Antibody replacements against NAD(P)H-dependent oxidoreductase subunit E

An arginine sits next to an aspartate in a surface loop of the target, NAD(P)H-dependent oxidoreductase subunit E, within reach of both chains of an antibody Fv. All structures and outcomes here are computed, with each effect judged from a predicted interface and none measured.

Target sequence: MESNENDIGDILTCHKKRRESLIPILQKIQDKLGYITRGTVSEVAEYLNISESEVFGVASFYTGIHLTPRGEYSVKVCEGTACHVRAGERILDEVERKLGIKHDEITRDGKFSLERVACFGSCALAPVMVVNKDVYGHMTVSRVVEILRKYR

Starting antibody: VH: EVQLLESGGGVVQPGGSLRLSCAASGFTFSNYDMNWVRQAPGRGLEWVSAISKNGGYTYYADSVKGRFTISRDNSKNTLYLQMNSLRAEDTAVYYCAKESYLRLGNNRAILIAYWGQGTLVTVSS VL: DIVMTQSPLSLPVTPGEPASISCRSSQSLVFISGNNGLDWYLQKPGQSPQLLIYLASNRFSGVPDRFSGSGSGTDFTLKISRVEAEDVGVYYCMQSLQHPFTFGQGTRLEIK

Numbering runs sequentially along each chain. At the start, target Arg108 forms a salt bridge with heavy Glu99 and lies against heavy Ile110, light Phe31 and light Phe101. The heavy chain also has its own Arg108. Each candidate is made from, and compared with, the best design so far, called the template.

What happens to binding with heavy Ile110 to Asp? It is predicted to fall sharply. This CDR-H3 isoleucine rests against target Arg108 and hydrogen-bonds to it through the backbone. The candidate has no reliable pose, but the loss suggests that nonpolar packing suits this spot better than a charge that could attract the arginine.

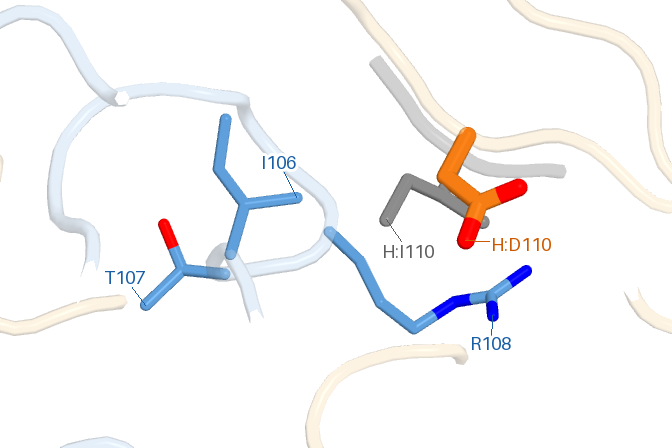
Heavy Ile110 to Asp near target Ile106, Thr107 and Arg108, with the old side chain gray, the new one orange and target residues blue. Each close-up shows one of several predicted models, with close polar atoms joined by dashes; the discussion ignores those that don't recur across predictions.

Do heavy Arg103 to Lys and heavy Ile110 to Tyr make a better or a worse binder? A worse one, by prediction. In CDR-H3, heavy Arg103 hydrogen-bonds to the backbone of target Asp31. Lysine may fall short of it, or tyrosine may crowd target Arg108, but the new contacts are uncertain and neither replacement can be singled out.

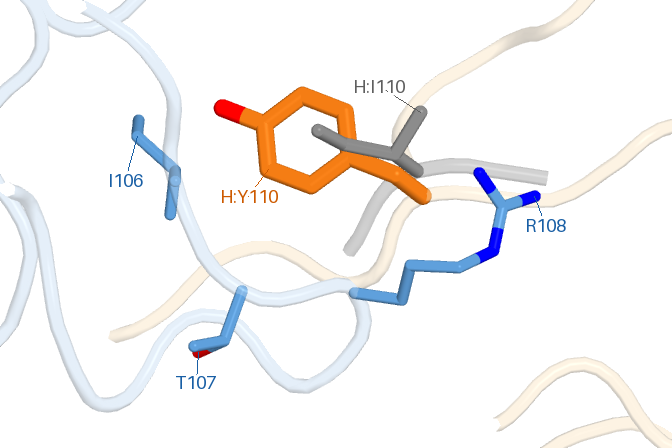
Heavy Ile110 to Tyr near target Ile106, Thr107 and Arg108.

Does heavy Tyr101 to Phe gain or lose affinity? Predicted affinity stays about the same, and the template is kept. This CDR-H3 tyrosine only grazes target Glu5 and Leu33, so its hydroxyl seems dispensable in this pose. Phenylalanine makes no lasting contact, while heavy Tyr32 comes to rest against target Glu5.

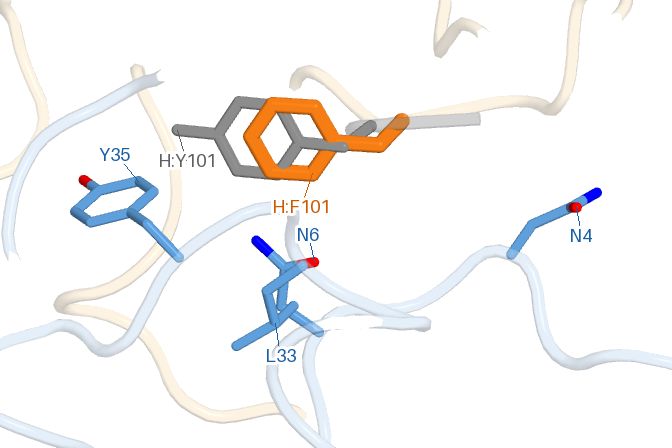
Heavy Tyr101 to Phe near target Asn6, Leu33 and Tyr35.

Does binding survive heavy Lys53 to Tyr with heavy Arg108 to Tyr intact? No, it is predicted to weaken greatly. Heavy Lys53 in CDR-H2 brushes target Tyr35, while heavy Arg108 in CDR-H3 hydrogen-bonds to the backbone of target Gln30, Asp31 and Lys32. Two flexible, positive side chains become rings at once, and no dependable structure shows which matters.

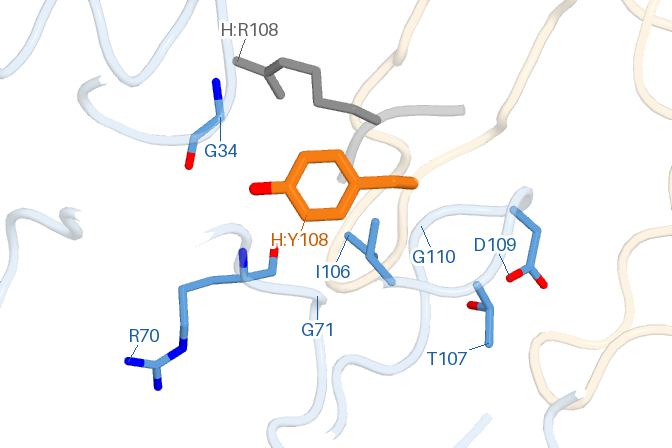
Heavy Arg108 to Tyr, overlaid on the template's pose, near target Gly34, Arg70 and Asp109.

Do heavy Ile110 to Tyr and light Phe31 to Gly loosen the hold on the target? Yes, the modelled hold is much reduced. Both original residues touch target Arg108, and light Phe31 in CDR-L1 also covers target Asp109. Glycine removes that ring and frees the backbone, which may help dismantle the arginine's surroundings, though the new arrangement is unresolved.

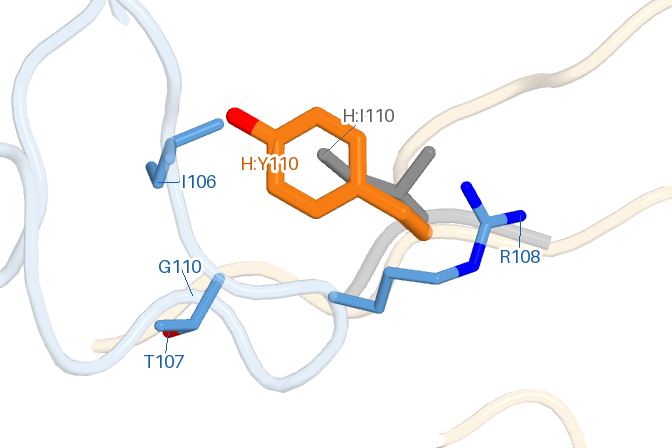
Heavy Ile110 to Tyr, overlaid on the template's pose, near target Ile106, Arg108 and Gly110.

What does light Ile32 to Glu do to binding? Predicted binding goes down, and the pose becomes uncertain. This CDR-L1 isoleucine nestles against target Phe112, Leu148 and Arg149. Despite the arginine, the patch is largely nonpolar and probably cannot repay the cost of stripping water from a carboxylate.

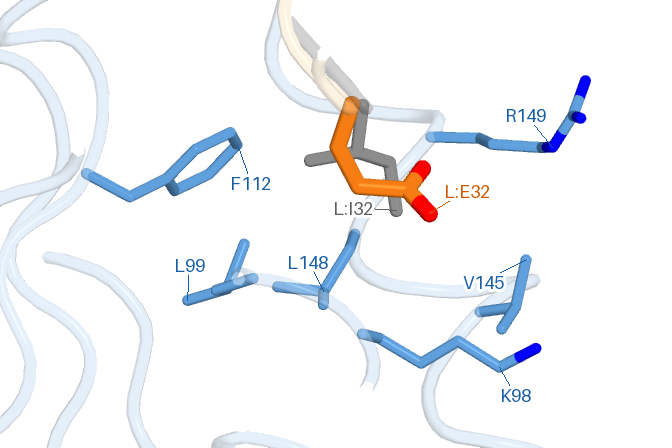
Light Ile32 to Glu near target Phe112, Leu148 and Arg149.

Is the binder better or worse with heavy Leu111 to Arg? It is computed to be worse. The CDR-H3 leucine hardly reaches target Arg108. Arginine hydrogen-bonds to that residue's backbone but brings two positive charges close together. Although other packing appears nearby, heavy Ile110 loses its packing against target Arg108, and heavy Arg103 its bond to target Asp31. Repulsion plausibly outweighs the gains.

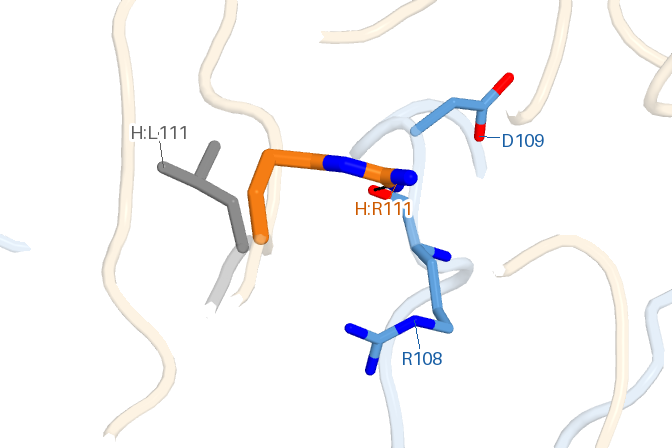
Heavy Leu111 to Arg near target Arg108 and Asp109.

Is affinity gained or lost with heavy Lys98 to Gln and light Leu55 to His? Much of the predicted affinity is lost, and the candidate cannot be placed with confidence. Neutral glutamine cannot keep the salt bridge from heavy Lys98 in CDR-H3 to target Glu5. Histidine also puts a polar ring where light Leu55 in CDR-L2 meets target Asp109, so either could contribute.

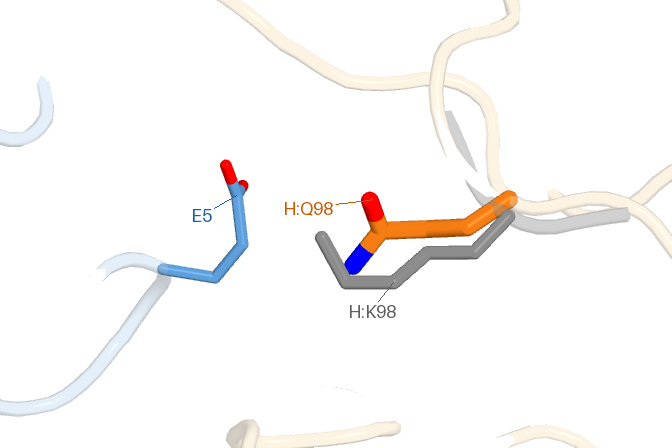
Heavy Lys98 to Gln, overlaid on the template's pose, near target Glu5.

Does binding come through heavy Tyr101 to His and heavy Ile110 to Asp intact? No, it weakens severely in the prediction, leaving no trustworthy pose. Heavy Tyr101 has only glancing contacts. Aspartate beside target Arg108 already causes a large loss alone, and histidine does not rescue it.

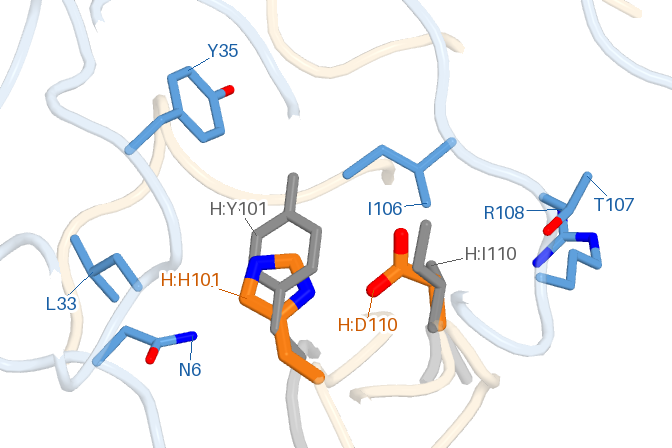
Heavy Tyr101 to His and Ile110 to Asp near target Leu33, Tyr35 and Arg108.

Does light Ser33 to Thr reduce the hold? Yes, the predicted hold is weaker. This CDR-L1 serine hydrogen-bonds to target Asp109 and touches target Lys111. Threonine keeps the hydroxyl, so its extra methyl may crowd the site or turn the hydroxyl away, although the pose is too uncertain to tell.

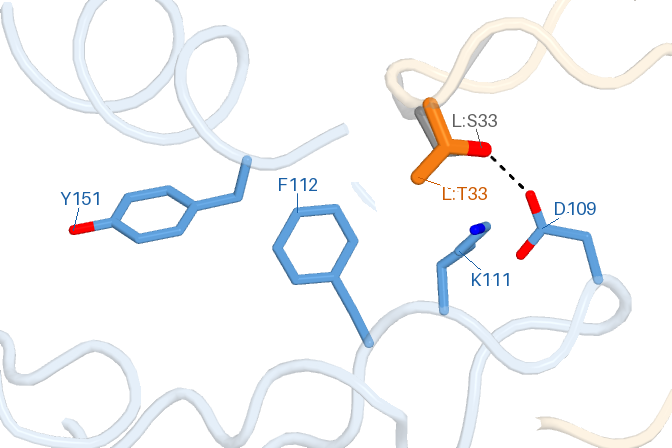
Light Ser33 to Thr near target Asp109, Lys111 and Phe112.

How does binding respond to light Leu55 to His alone? It is expected to go down. Histidine still lies against target Asp109, but heavy Asn107 loses contact with target Gly110, and heavy Arg108 loses its bond to target Lys32. The local contact does not explain the drop. The earlier pairing with heavy Lys98 to Gln fares worse still, suggesting that glutamine adds its own cost.

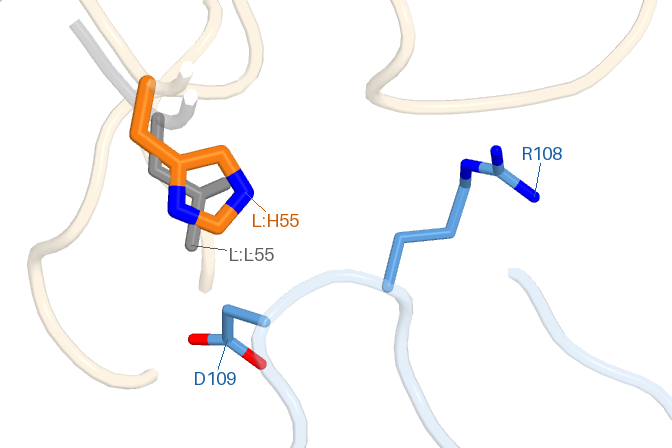
Light Leu55 to His near target Arg108 and Asp109.

Does heavy Arg108 to Tyr alone gain or lose affinity? It gains predicted affinity, and this candidate becomes the template. The pose shifts: in place of arginine's bonds to target Gln30, Asp31 and Lys32, tyrosine hydrogen-bonds to the backbone of target Leu33 and settles against target Tyr35 and Pro69. Those rings plausibly suit an aromatic partner.

Heavy Asn31 and Tyr101 now reach target Thr68, and heavy Tyr101 also meets target Pro69. Contacts from heavy Val2, Thr28 and Asn31 to target Glu5, Glu43 and Thr37, respectively, disappear. The result also points to heavy Lys53 to Tyr as the damaging part of the earlier pair.

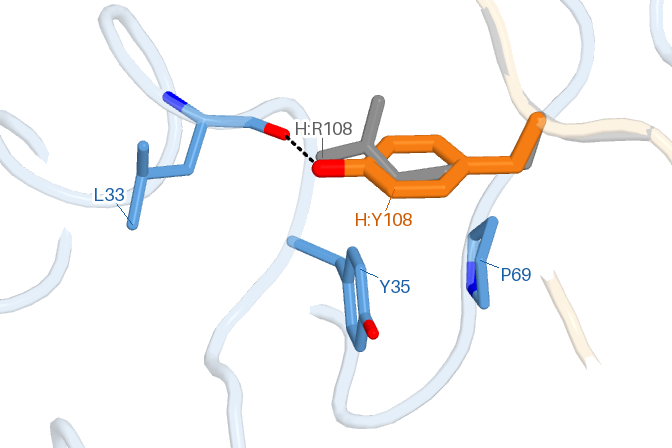
Heavy Arg108 to Tyr near target Leu33, Tyr35 and Pro69, with the earlier binder overlaid on the candidate's pose.

Does binding stay intact after heavy Leu111 to Gly and light Phe31 to Glu? No, modelled binding weakens greatly, with no clear pose. Glutamate removes the ring lying over target Arg108 and Asp109 and may repel the aspartate. Heavy Leu111 makes little contact, but glycine there could loosen CDR-H3. Their effects cannot be separated.

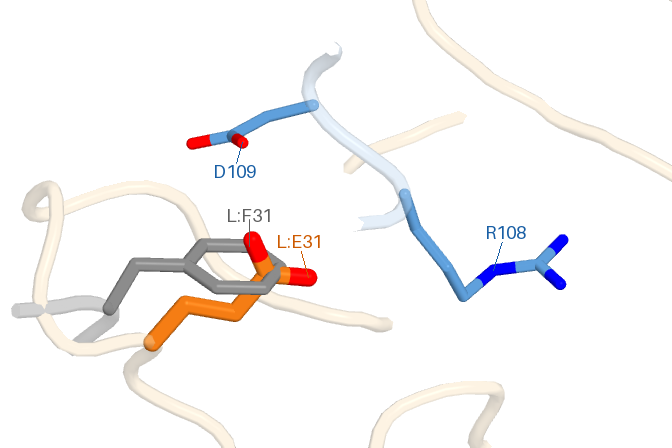
Light Phe31 to Glu near target Arg108 and Asp109.

Do heavy Leu102 to Arg and heavy Asn107 to Tyr reduce the hold? No, the predicted hold becomes firmer, and both CDR-H3 replacements enter the template. The asparagine touches target Glu72 and Gly110 and hydrogen-bonds to the backbone of target Asp109. Tyrosine gives up that bond but extends the packing to target Lys111. Heavy position 102 has no steady contact before or after, so the broader ring is a plausible cause, though neither replacement is tested alone.

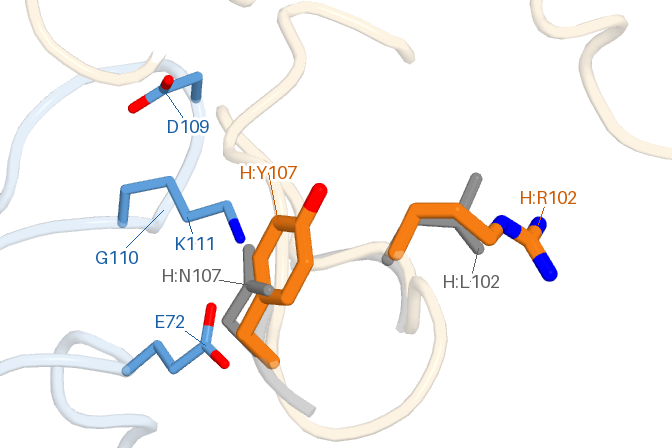
Heavy Leu102 to Arg and Asn107 to Tyr, shown with target Glu72, Gly110 and Lys111.

What happens to binding with light Ile32 to Leu and light Asn35 to Ser? It is predicted to stay about level, so the template stands. Leucine keeps the contact with target Leu148 but loses target Phe112. Serine, also in CDR-L1, touches and hydrogen-bonds to target Asp109 as asparagine does. Preserving each position's chemistry appears sufficient here.

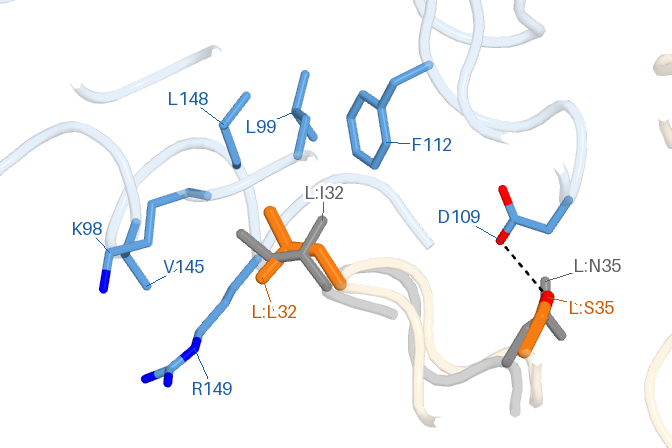
Light Ile32 to Leu and Asn35 to Ser near target Asp109, Phe112 and Leu148.

Does heavy Lys53 to His make a better or a worse binder? A worse one, as modelled. In the shifted pose, lysine hydrogen-bonds to target Thr68, whereas histidine finds no stable partner. Together with the earlier tyrosine result, this suggests that a long, flexible amine fits better than a ring.

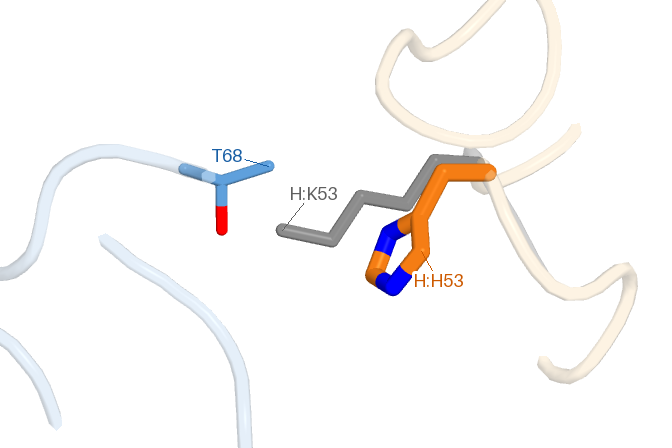
Heavy Lys53 to His near target Thr68.

Is affinity gained or lost with heavy Tyr107 to Phe? Predicted affinity drops steeply, and no reliable pose remains. Tyrosine lies against target Glu72, Gly110 and Lys111, and phenylalanine lacks only its hydroxyl. No hydrogen bond is seen for that group, so the contacts leave the loss unexplained. Since asparagine is also accommodated, a polar tip may matter among these charged neighbours.

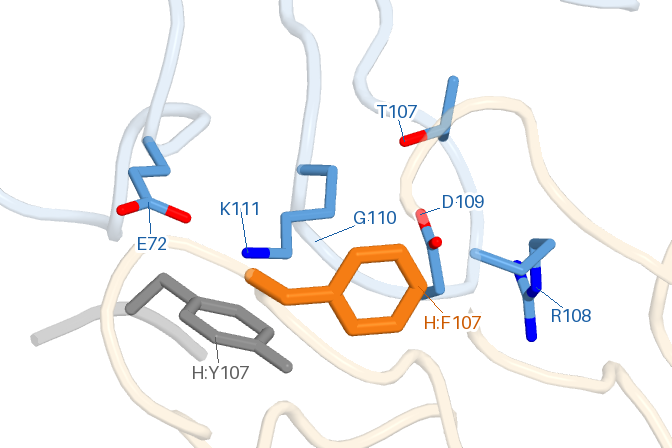
Heavy Tyr107 to Phe, overlaid on the template's pose, near target Glu72, Gly110 and Lys111.

The best design overall carries heavy Leu102 to Arg, Asn107 to Tyr and Arg108 to Tyr. It is predicted to bind far better than the starting antibody, with moderate confidence in its interface.

Final antibody: VH: EVQLLESGGGVVQPGGSLRLSCAASGFTFSNYDMNWVRQAPGRGLEWVSAISKNGGYTYYADSVKGRFTISRDNSKNTLYLQMNSLRAEDTAVYYCAKESYRRLGNYYAILIAYWGQGTLVTVSS VL: DIVMTQSPLSLPVTPGEPASISCRSSQSLVFISGNNGLDWYLQKPGQSPQLLIYLASNRFSGVPDRFSGSGSGTDFTLKISRVEAEDVGVYYCMQSLQHPFTFGQGTRLEIK

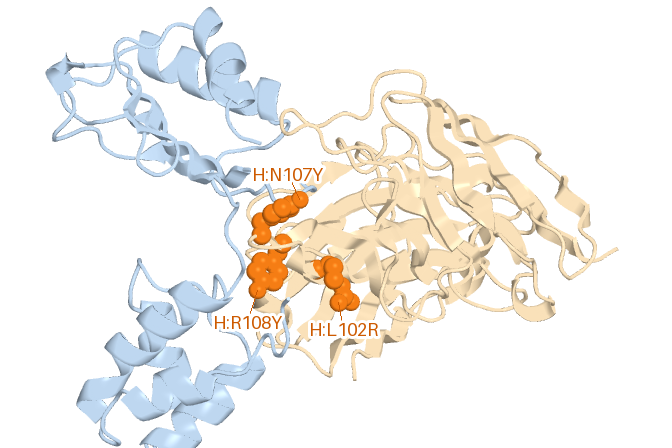
The whole final complex, with the target pale blue, the antibody pale orange and side chains that differ from the start as orange spheres.

The predictions favor a binder that encloses target Arg108 and Asp109. Nonpolar heavy Ile110, light Phe31 and light Phe101 surround the arginine, and heavy Glu99 pairs with its charge, though the last two are never varied. The aspartate is suited by small hydrogen-bond donors at light 33 and 35 and by leucine at light 55. Light 32 does well with an aliphatic side chain against target Leu148. Beyond this core, the predictions favor tyrosine at heavy 108 against target Tyr35 and Pro69, tyrosine with its hydroxyl at heavy 107, and lysine at heavy 53 reaching target Thr68.

They disfavor acids in place of the nonpolar contacts at heavy 110 and light 32, a positive charge at heavy 111, and rings at heavy 53 or light 55. Even one added methyl at light 33, or one missing hydroxyl at heavy 107, costs predicted affinity.